# Tuning an antibody against the RalGPS2 PH domain

The starting design is an antibody Fv modelled across the strands and helix of its target, the PH domain of mouse RalGPS2, a guanine nucleotide-releasing factor.

Target: AVTIQGVLRRKTLLKEGKKPTVASWTKYWAALCGTQLFYYAAKSLKATERKHFKSTSNKNVSVVGWMVMMADDPEHPDLFLLTDSEKGNSYKFQAGSRMNAMLWFKHLSAACQ

Starting design: VH: QVQLQESGPGLVKPSETLSLTCTVSGFSGKIYDIHWVRQAPGKGLEWLGVIFSGVYPKYNTPFTSRLTISVDTSKNQFSLKLSSVTAADTAVYYCARLSQYSSTHWGQGTLVTVSS VL: EIVLTQSPDFQSVTPKEKVTITCRASQSVFNNLHWYQQKPDQSPKLLIKHTSTLASGIPSRFSGSGSGTDFTLTINSLEAEDAATYYCQQLMYIPHTFGQGTKLEIK

Predicted starting complex, target first:
Amino acid sequence: AVTIQGVLRRKTLLKEGKKPTVASWTKYWAALCGTQLFYYAAKSLKATERKHFKSTSNKNVSVVGWMVMMADDPEHPDLFLLTDSEKGNSYKFQAGSRMNAMLWFKHLSAACQ
Amino acid sequence: QVQLQESGPGLVKPSETLSLTCTVSGFSGKIYDIHWVRQAPGKGLEWLGVIFSGVYPKYNTPFTSRLTISVDTSKNQFSLKLSSVTAADTAVYYCARLSQYSSTHWGQGTLVTVSS
Amino acid sequence: EIVLTQSPDFQSVTPKEKVTITCRASQSVFNNLHWYQQKPDQSPKLLIKHTSTLASGIPSRFSGSGSGTDFTLTINSLEAEDAATYYCQQLMYIPHTFGQGTKLEIK
Repeated sequence: AVTIQGVLRRKTLLKEGKKPTVASWTKYWAALCGTQLFYYAAKSLKATERKHFKSTSNKNVSVVGWMVMMADDPEHPDLFLLTDSEKGNSYKFQAGSRMNAMLWFKHLSAACQ
Repeated sequence: QVQLQESGPGLVKPSETLSLTCTVSGFSGKIYDIHWVRQAPGKGLEWLGVIFSGVYPKYNTPFTSRLTISVDTSKNQFSLKLSSVTAADTAVYYCARLSQYSSTHWGQGTLVTVSS
Repeated sequence: EIVLTQSPDFQSVTPKEKVTITCRASQSVFNNLHWYQQKPDQSPKLLIKHTSTLASGIPSRFSGSGSGTDFTLTINSLEAEDAATYYCQQLMYIPHTFGQGTKLEIK
């Protein structure tokens, strides 16, 4: 069952220990189910609604053992960080509001456990 | 299995730079998030900073102008430098992996005394 | 910054008694509150993670409870080896603050 879902913008800070050549924000519909985080391309609200999470997900990851923290940036109160230090992957997420970021933090903290 | 060991000079003169190394062993070459914590004699634990995934350092507010945390990934060595030290910086310094989502590990600690 | 306030600062206790230590956060940390034990001249040792999850190898006489801003560490039947200083810590916000510590001594 889905614990939390919604639009997240993600920026990759590190991928397999290396800074990516291009670090830009990518918009996803993200869903957390148990310990699995799923990403779906968010092309439009209508496309996202019609897909209804079917199917064409091409990204999911286990977040067990990852670390999540609030970014504590007063200019961007909706940021949180998610890090897999074993694989060297680190991501910055933008949740659209501080309330949404705190909800994602809460559920990710439990799932990373 | 994973072991952390702090090393560095035990005595540092006032106004100089305290420099410590944390060596990580027993891991398969992945970068760990290493935190630094200190404890003045008879006092509580004070979190100093962390370096995330070897690139993204974060520092406790009082130390932002004096503290540098870095890593040499080729040697699995994490470094702490604290500039312009005073007697108030005398403490046992620990490196630690504080990820509550995986195993935690603390070094044994090293005492650094700031004295003329 | 999140301030964690422990109570009491110090407690002298008789073996086999129940001991309760509290930690209050200046704002909600949900369940991101962790407890450590530190004996003299030793590194801190994790006792409890995420409010109530016992760390590996920790005796079942230790337990934790709470949520949001109010958290409790309980030792149900104190053993002599439990004489130590106990710290709470949160990892939700930078800086990852510790409480000021609670020292337990055996009477």

Numbering runs sequentially along each chain. Light-chain Phe30, Asn32 and Met92 gather around the target's helical Phe105, and Met92 also pairs backbones with target Met70. Heavy-chain CDR-H2 covers target Leu13, Leu14 and Met69, while Tyr101 in CDR-H3 spans strand and helix.

All structures and binding changes here come from computer predictions, not measurements. Each mutant builds on the working design, the best so far.

## Heavy-chain I31V + light-chain I94L

What comes of reshaping two isoleucines?

Prediction: The pair is expected to diminish binding. In CDR-H1, Val31 loses a faint contact with target Ser85, while Leu94 in CDR-L3 still meets target Met69. These small differences don't identify a culprit.

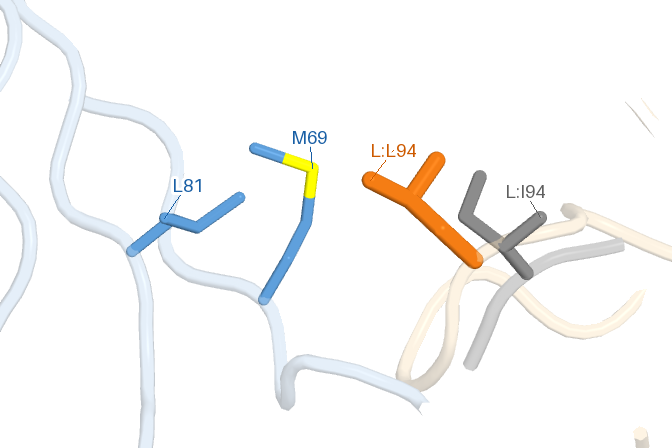
Light-chain I94L beside target Met69 and Leu81, with the old side chain gray, the new one orange and target residues blue. Dashes in these pictures mark polar contacts in a single prediction; only those that persist from model to model count as bonds in the text.

## Light-chain H50R

How does arginine fare in CDR-L2?

Prediction: Modelled binding diminishes. His50 rests against target Gln113 and hydrogen-bonds to it, whereas the longer Arg50 finds no lasting partner, which probably explains the loss.

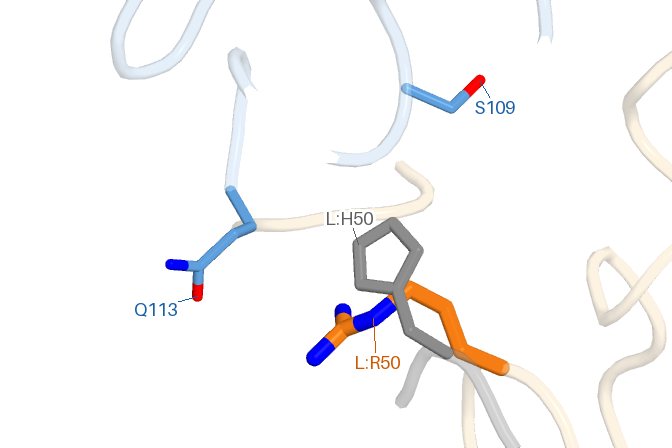
Light-chain H50R near target Ser109 and Gln113.

## Heavy-chain Y101N

What if a small amide replaces the CDR-H3 tyrosine?

Prediction: The swap boosts computed binding and joins the working design. Tyr101 touches target Trp66, Met67, Cys112 and Gln113 and hydrogen-bonds to Ser109. Asn101 sits against target Gly65 and Cys112 and bonds to the Trp66 backbone, suggesting that a short polar group suits this spot.

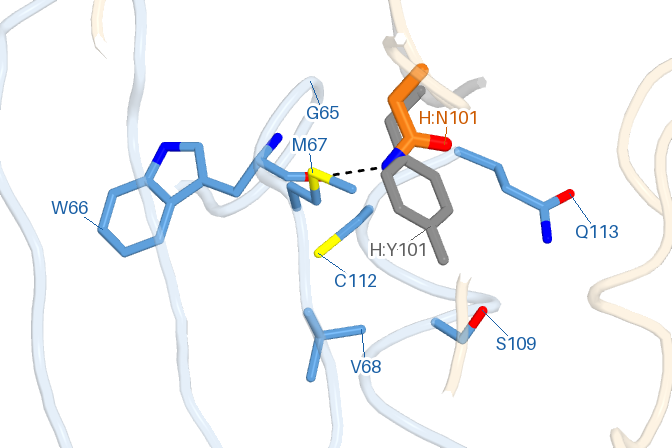
Heavy-chain Y101N among target Gly65, Trp66, Ser109 and Cys112.

## Heavy-chain N101Y + light-chain N32H

And if tyrosine returns alongside a CDR-L1 histidine?

Prediction: Binding is predicted to diminish sharply. Beforehand, heavy-chain Asn101 bonds to target Trp66 and light-chain Asn32 touches target Phe105. The mutant cannot be placed reliably, so its contacts offer no explanation.

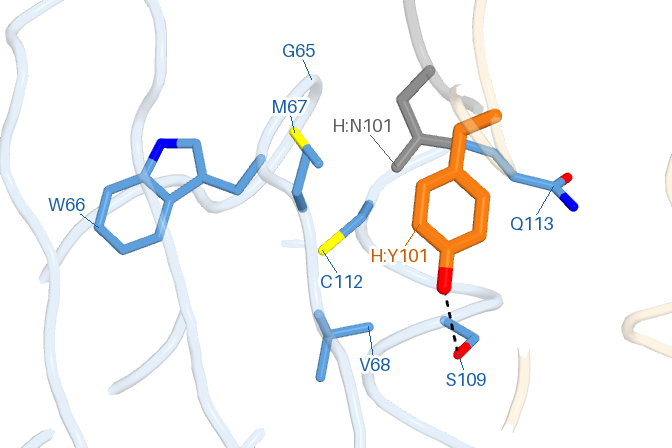
Heavy-chain N101Y with target Gly65, Trp66 and Cys112.

## Heavy-chain K30L

Does removing a CDR-H1 charge matter?

Prediction: Leucine is expected to boost binding, and it is kept. Lys30 lies against target Lys87, while Leu30 meets neighbouring Gly88. Relief of repulsion between the lysines is a plausible reason.

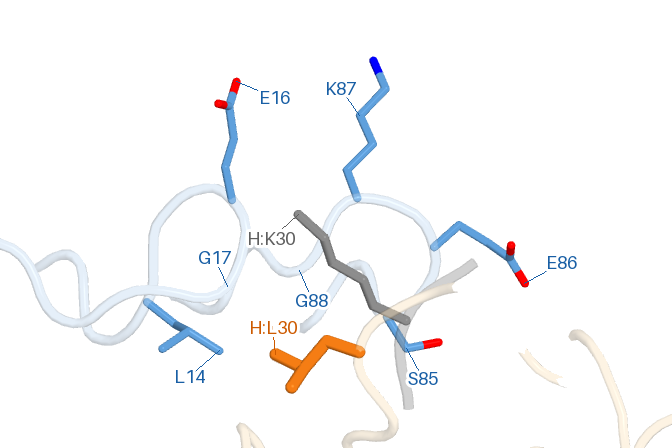
Heavy-chain K30L beside target Glu86, Lys87 and Gly88.

## Heavy-chain I31T

What does a hydroxyl do next door?

Prediction: It greatly diminishes modelled binding. Ile31 has no stable contact, whereas Thr31 pairs backbones with target Ser85 and touches Gly88. Meanwhile, heavy-chain Asn101 loses target Met67 and Gln113, though that hardly explains so large a drop.

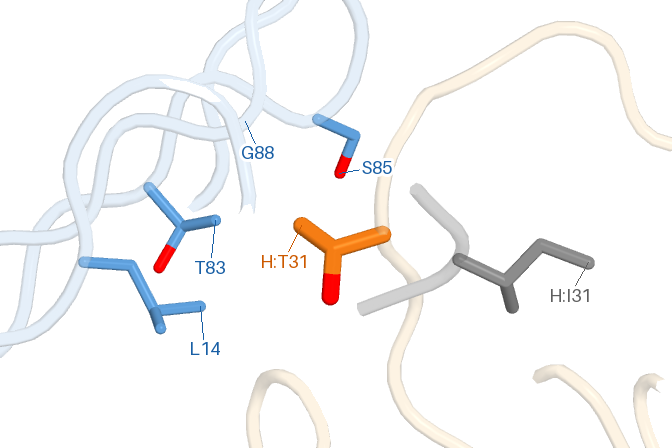
Heavy-chain I31T near target Ser85 and Gly88.

## Light-chain M92L

Can leucine stand in for methionine in CDR-L3?

Prediction: Computed binding diminishes steeply. Met92 nestles among target Met70, Met102 and Phe105. Leu92 instead meets target Ser109 and Gln113 as the antibody shifts, losing the backbone pairing with Met70. A branched side chain may fit the original site poorly.

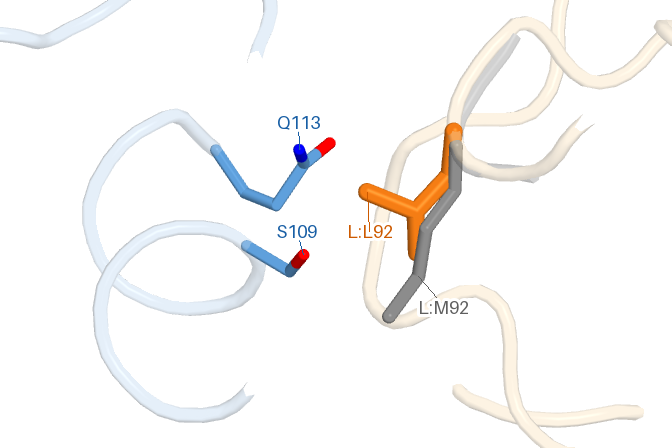
Light-chain M92L near target Ser109 and Gln113, with the old binder overlaid on the new pose.

## Light-chain N31Q

What follows from lengthening a CDR-L1 amide?

Prediction: The swap is predicted to diminish binding. Asn31 grazes target Gln113, while Gln31 makes no persistent contact. Heavy-chain Asn101 also loses target Met67 and Gln113, so the cost may be indirect.

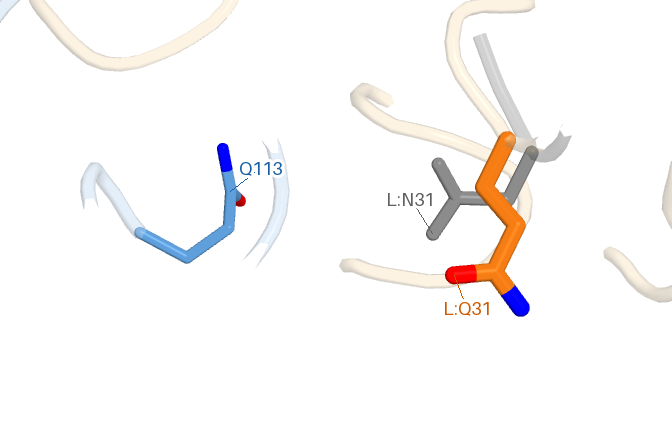
Light-chain N31Q beside target Gln113.

## Light-chain F30M

How does a flexible side chain compare with a ring in CDR-L1?

Prediction: Methionine diminishes expected binding. Both residues contact Met102, Phe105 and Lys106 on the target helix, but the flat, rigid ring may cover them more effectively.

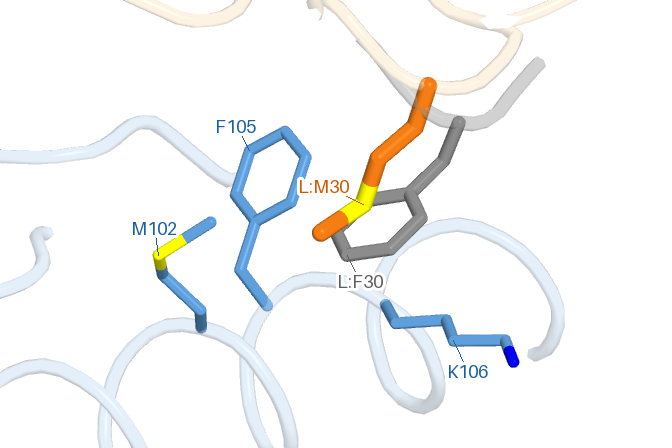
Light-chain F30M against target Met102, Phe105 and Lys106.

## Heavy-chain V55E

What happens with an acid in CDR-H2?

Prediction: Binding diminishes in the model. Val55 touches target Lys19, but Glu55 lies against target Leu13 and forms no salt bridge. That greasy neighbour is probably poor company for a charge.

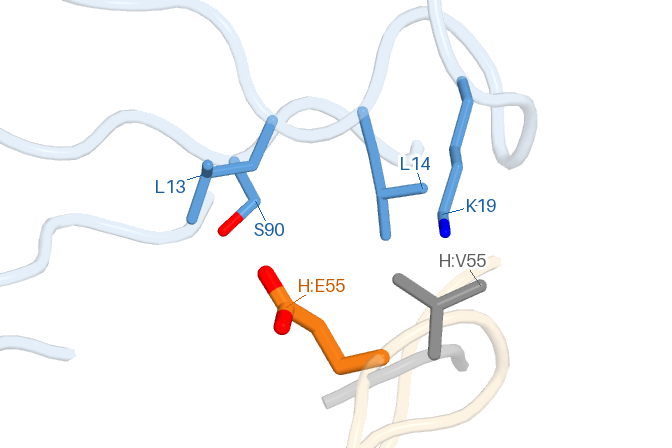
Heavy-chain V55E near target Leu13 and Lys19.

## Heavy-chain I31T + light-chain P95R

What if the threonine comes with a CDR-L3 arginine?

Prediction: Together they are predicted to boost binding, and both enter the working design. Neither old residue holds a steady contact. Heavy-chain Thr31 now touches target Leu14 and Gly88 and pairs backbones with Ser85. Light-chain Arg95 forms a salt bridge with target Asp72 and hydrogen-bonds to its backbone.

Since I31T alone fares badly, P95R appears to make the difference, perhaps through charge or by freeing the loop from proline. Its effect without Thr31 is unknown.

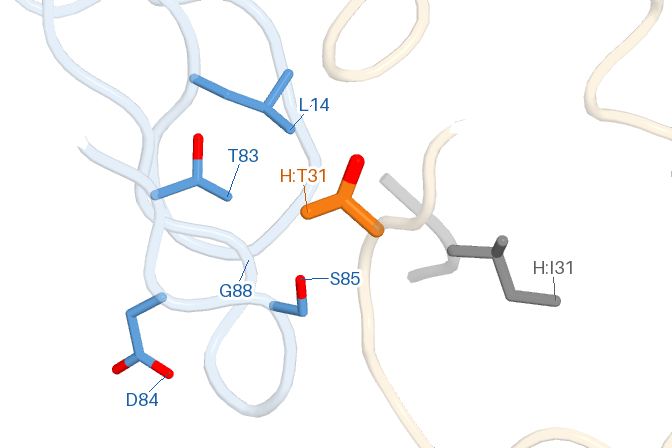
Heavy-chain I31T among target Leu14, Ser85 and Gly88.

## Light-chain N32L + I94T

How does trading polarity between two loops play out?

Prediction: The combination diminishes computed binding. Leu32 keeps asparagine's contact with target Phe105. Thr94 retains target Met69 and adds a bond to the Ala71 backbone, but loses Leu81. Reduced hydrophobic packing may matter, although neither swap is isolated.

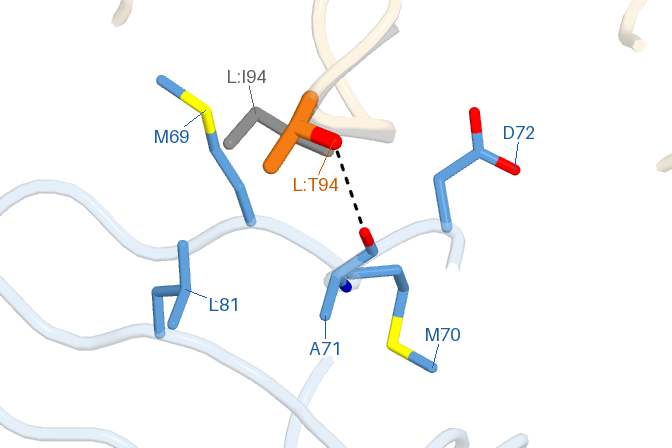
Light-chain I94T beside target Met69, Ala71 and Leu81.

## Light-chain L91G + H96G

What does removing two CDR-L3 side chains do?

Prediction: Modelled binding is about unchanged, and the working design stays. Position 91 skims target Val68 and Met69 either way, while position 96 loses a faint touch on Met69. Both side chains seem peripheral.

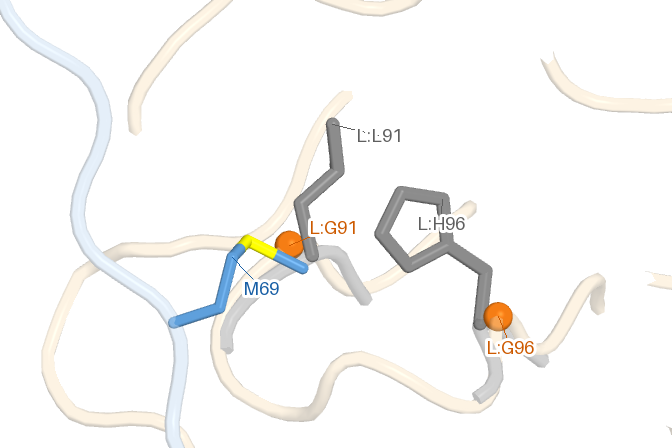
Light-chain L91G + H96G near target Met69.

## Heavy-chain D33I + light-chain N32L

What if two polar residues turn hydrophobic?

Prediction: Expect diminished binding. Heavy-chain Asp33 only brushes target Met67 and Met69, whereas Ile33 settles against Met67 and Thr83. Light-chain Leu32 retains target Phe105. Hydrogen bonds to target Ser90 and Gln113 disappear elsewhere, possibly outweighing the added packing. N32L has appeared in two losing pairs, but never alone.

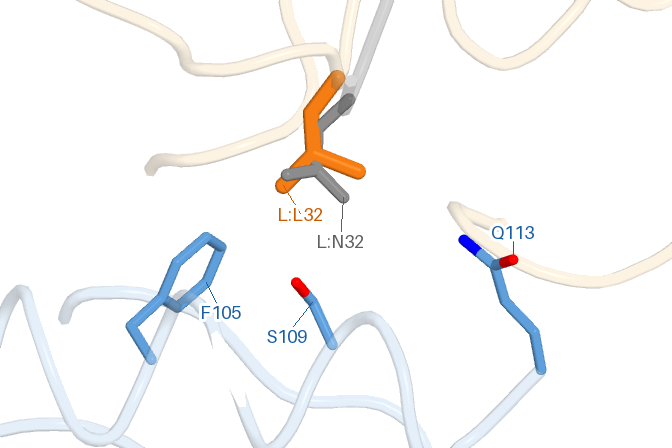
Light-chain N32L with target Phe105, Ser109 and Gln113.

## Light-chain M92Y

Does an aromatic ring suit this CDR-L3 position?

Prediction: Tyrosine is expected to diminish binding. It preserves the backbone pairing with target Met70 and the contact with Phe105, but misses Met102. As with leucine, the likely issue is shape: slender methionine can reach all three.

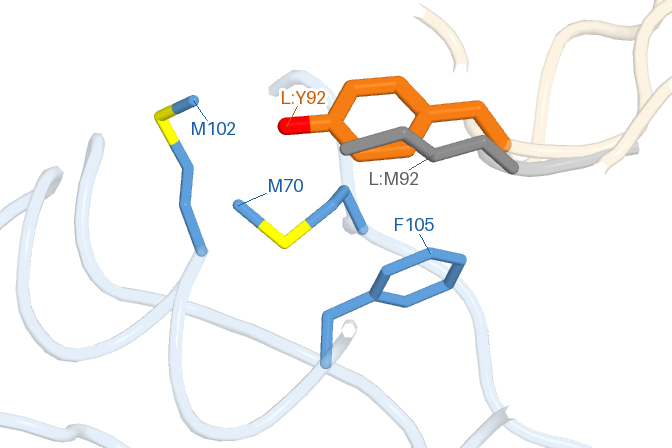
Light-chain M92Y among target Met70, Met102 and Phe105.

## Heavy-chain S28T + F52I

What about changing CDR-H1 and CDR-H2 together?

Prediction: Computed binding holds roughly level, and neither swap is kept. Thr28 loses serine's glancing contact with target Glu86. Ile52 keeps target Leu81 but gives up Leu13 and Met69. Heavy-chain Tyr56 picks up target Leu13, perhaps compensating. Light-chain Arg95 also loses its bonds to target Asp72, so these may be dispensable.

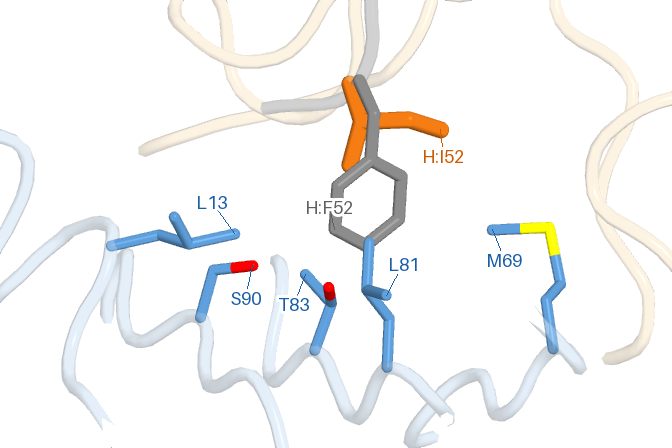
Heavy-chain F52I near target Leu13, Met69 and Leu81.

## The final design and what this target wants

The best design carries heavy-chain K30L + I31T + Y101N and light-chain P95R. It is predicted to bind far better than the start, with a confidently modelled interface.

Final design: VH: QVQLQESGPGLVKPSETLSLTCTVSGFSGLTYDIHWVRQAPGKGLEWLGVIFSGVYPKYNTPFTSRLTISVDTSKNQFSLKLSSVTAADTAVYYCARLSQNSSTHWGQGTLVTVSS VL: EIVLTQSPDFQSVTPKEKVTITCRASQSVFNNLHWYQQKPDQSPKLLIKHTSTLASGIPSRFSGSGSGTDFTLTINSLEAEDAATYYCQQLMYIRHTFGQGTKLEIK

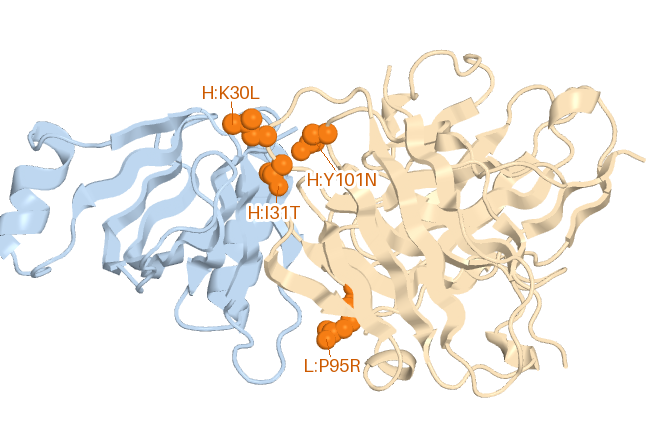
The final complex, with the target pale blue, the binder pale orange and side chains that differ from the start as orange spheres.

On the light chain, the predictions favor well-shaped hydrophobic residues: aromatic Phe30 on the target helix, flexible Met92 between helix and strand, and Ile94 against target Met69 and Leu81. The last two also pair backbones with target Met70.

On the heavy chain, they favor small, polar Asn101 at the target's Trp66 backbone and uncharged Leu30 near target Lys87. Thr31 against target Ser85 is favored only alongside light-chain Arg95, which reaches target Asp72.

They argue against leucine or tyrosine at light-chain 92, methionine at 30, and longer replacements at 31 and 50, as well as an acid at heavy-chain 55. Extra contacts alone do not reliably boost predicted binding, so judge each swap across the whole interface.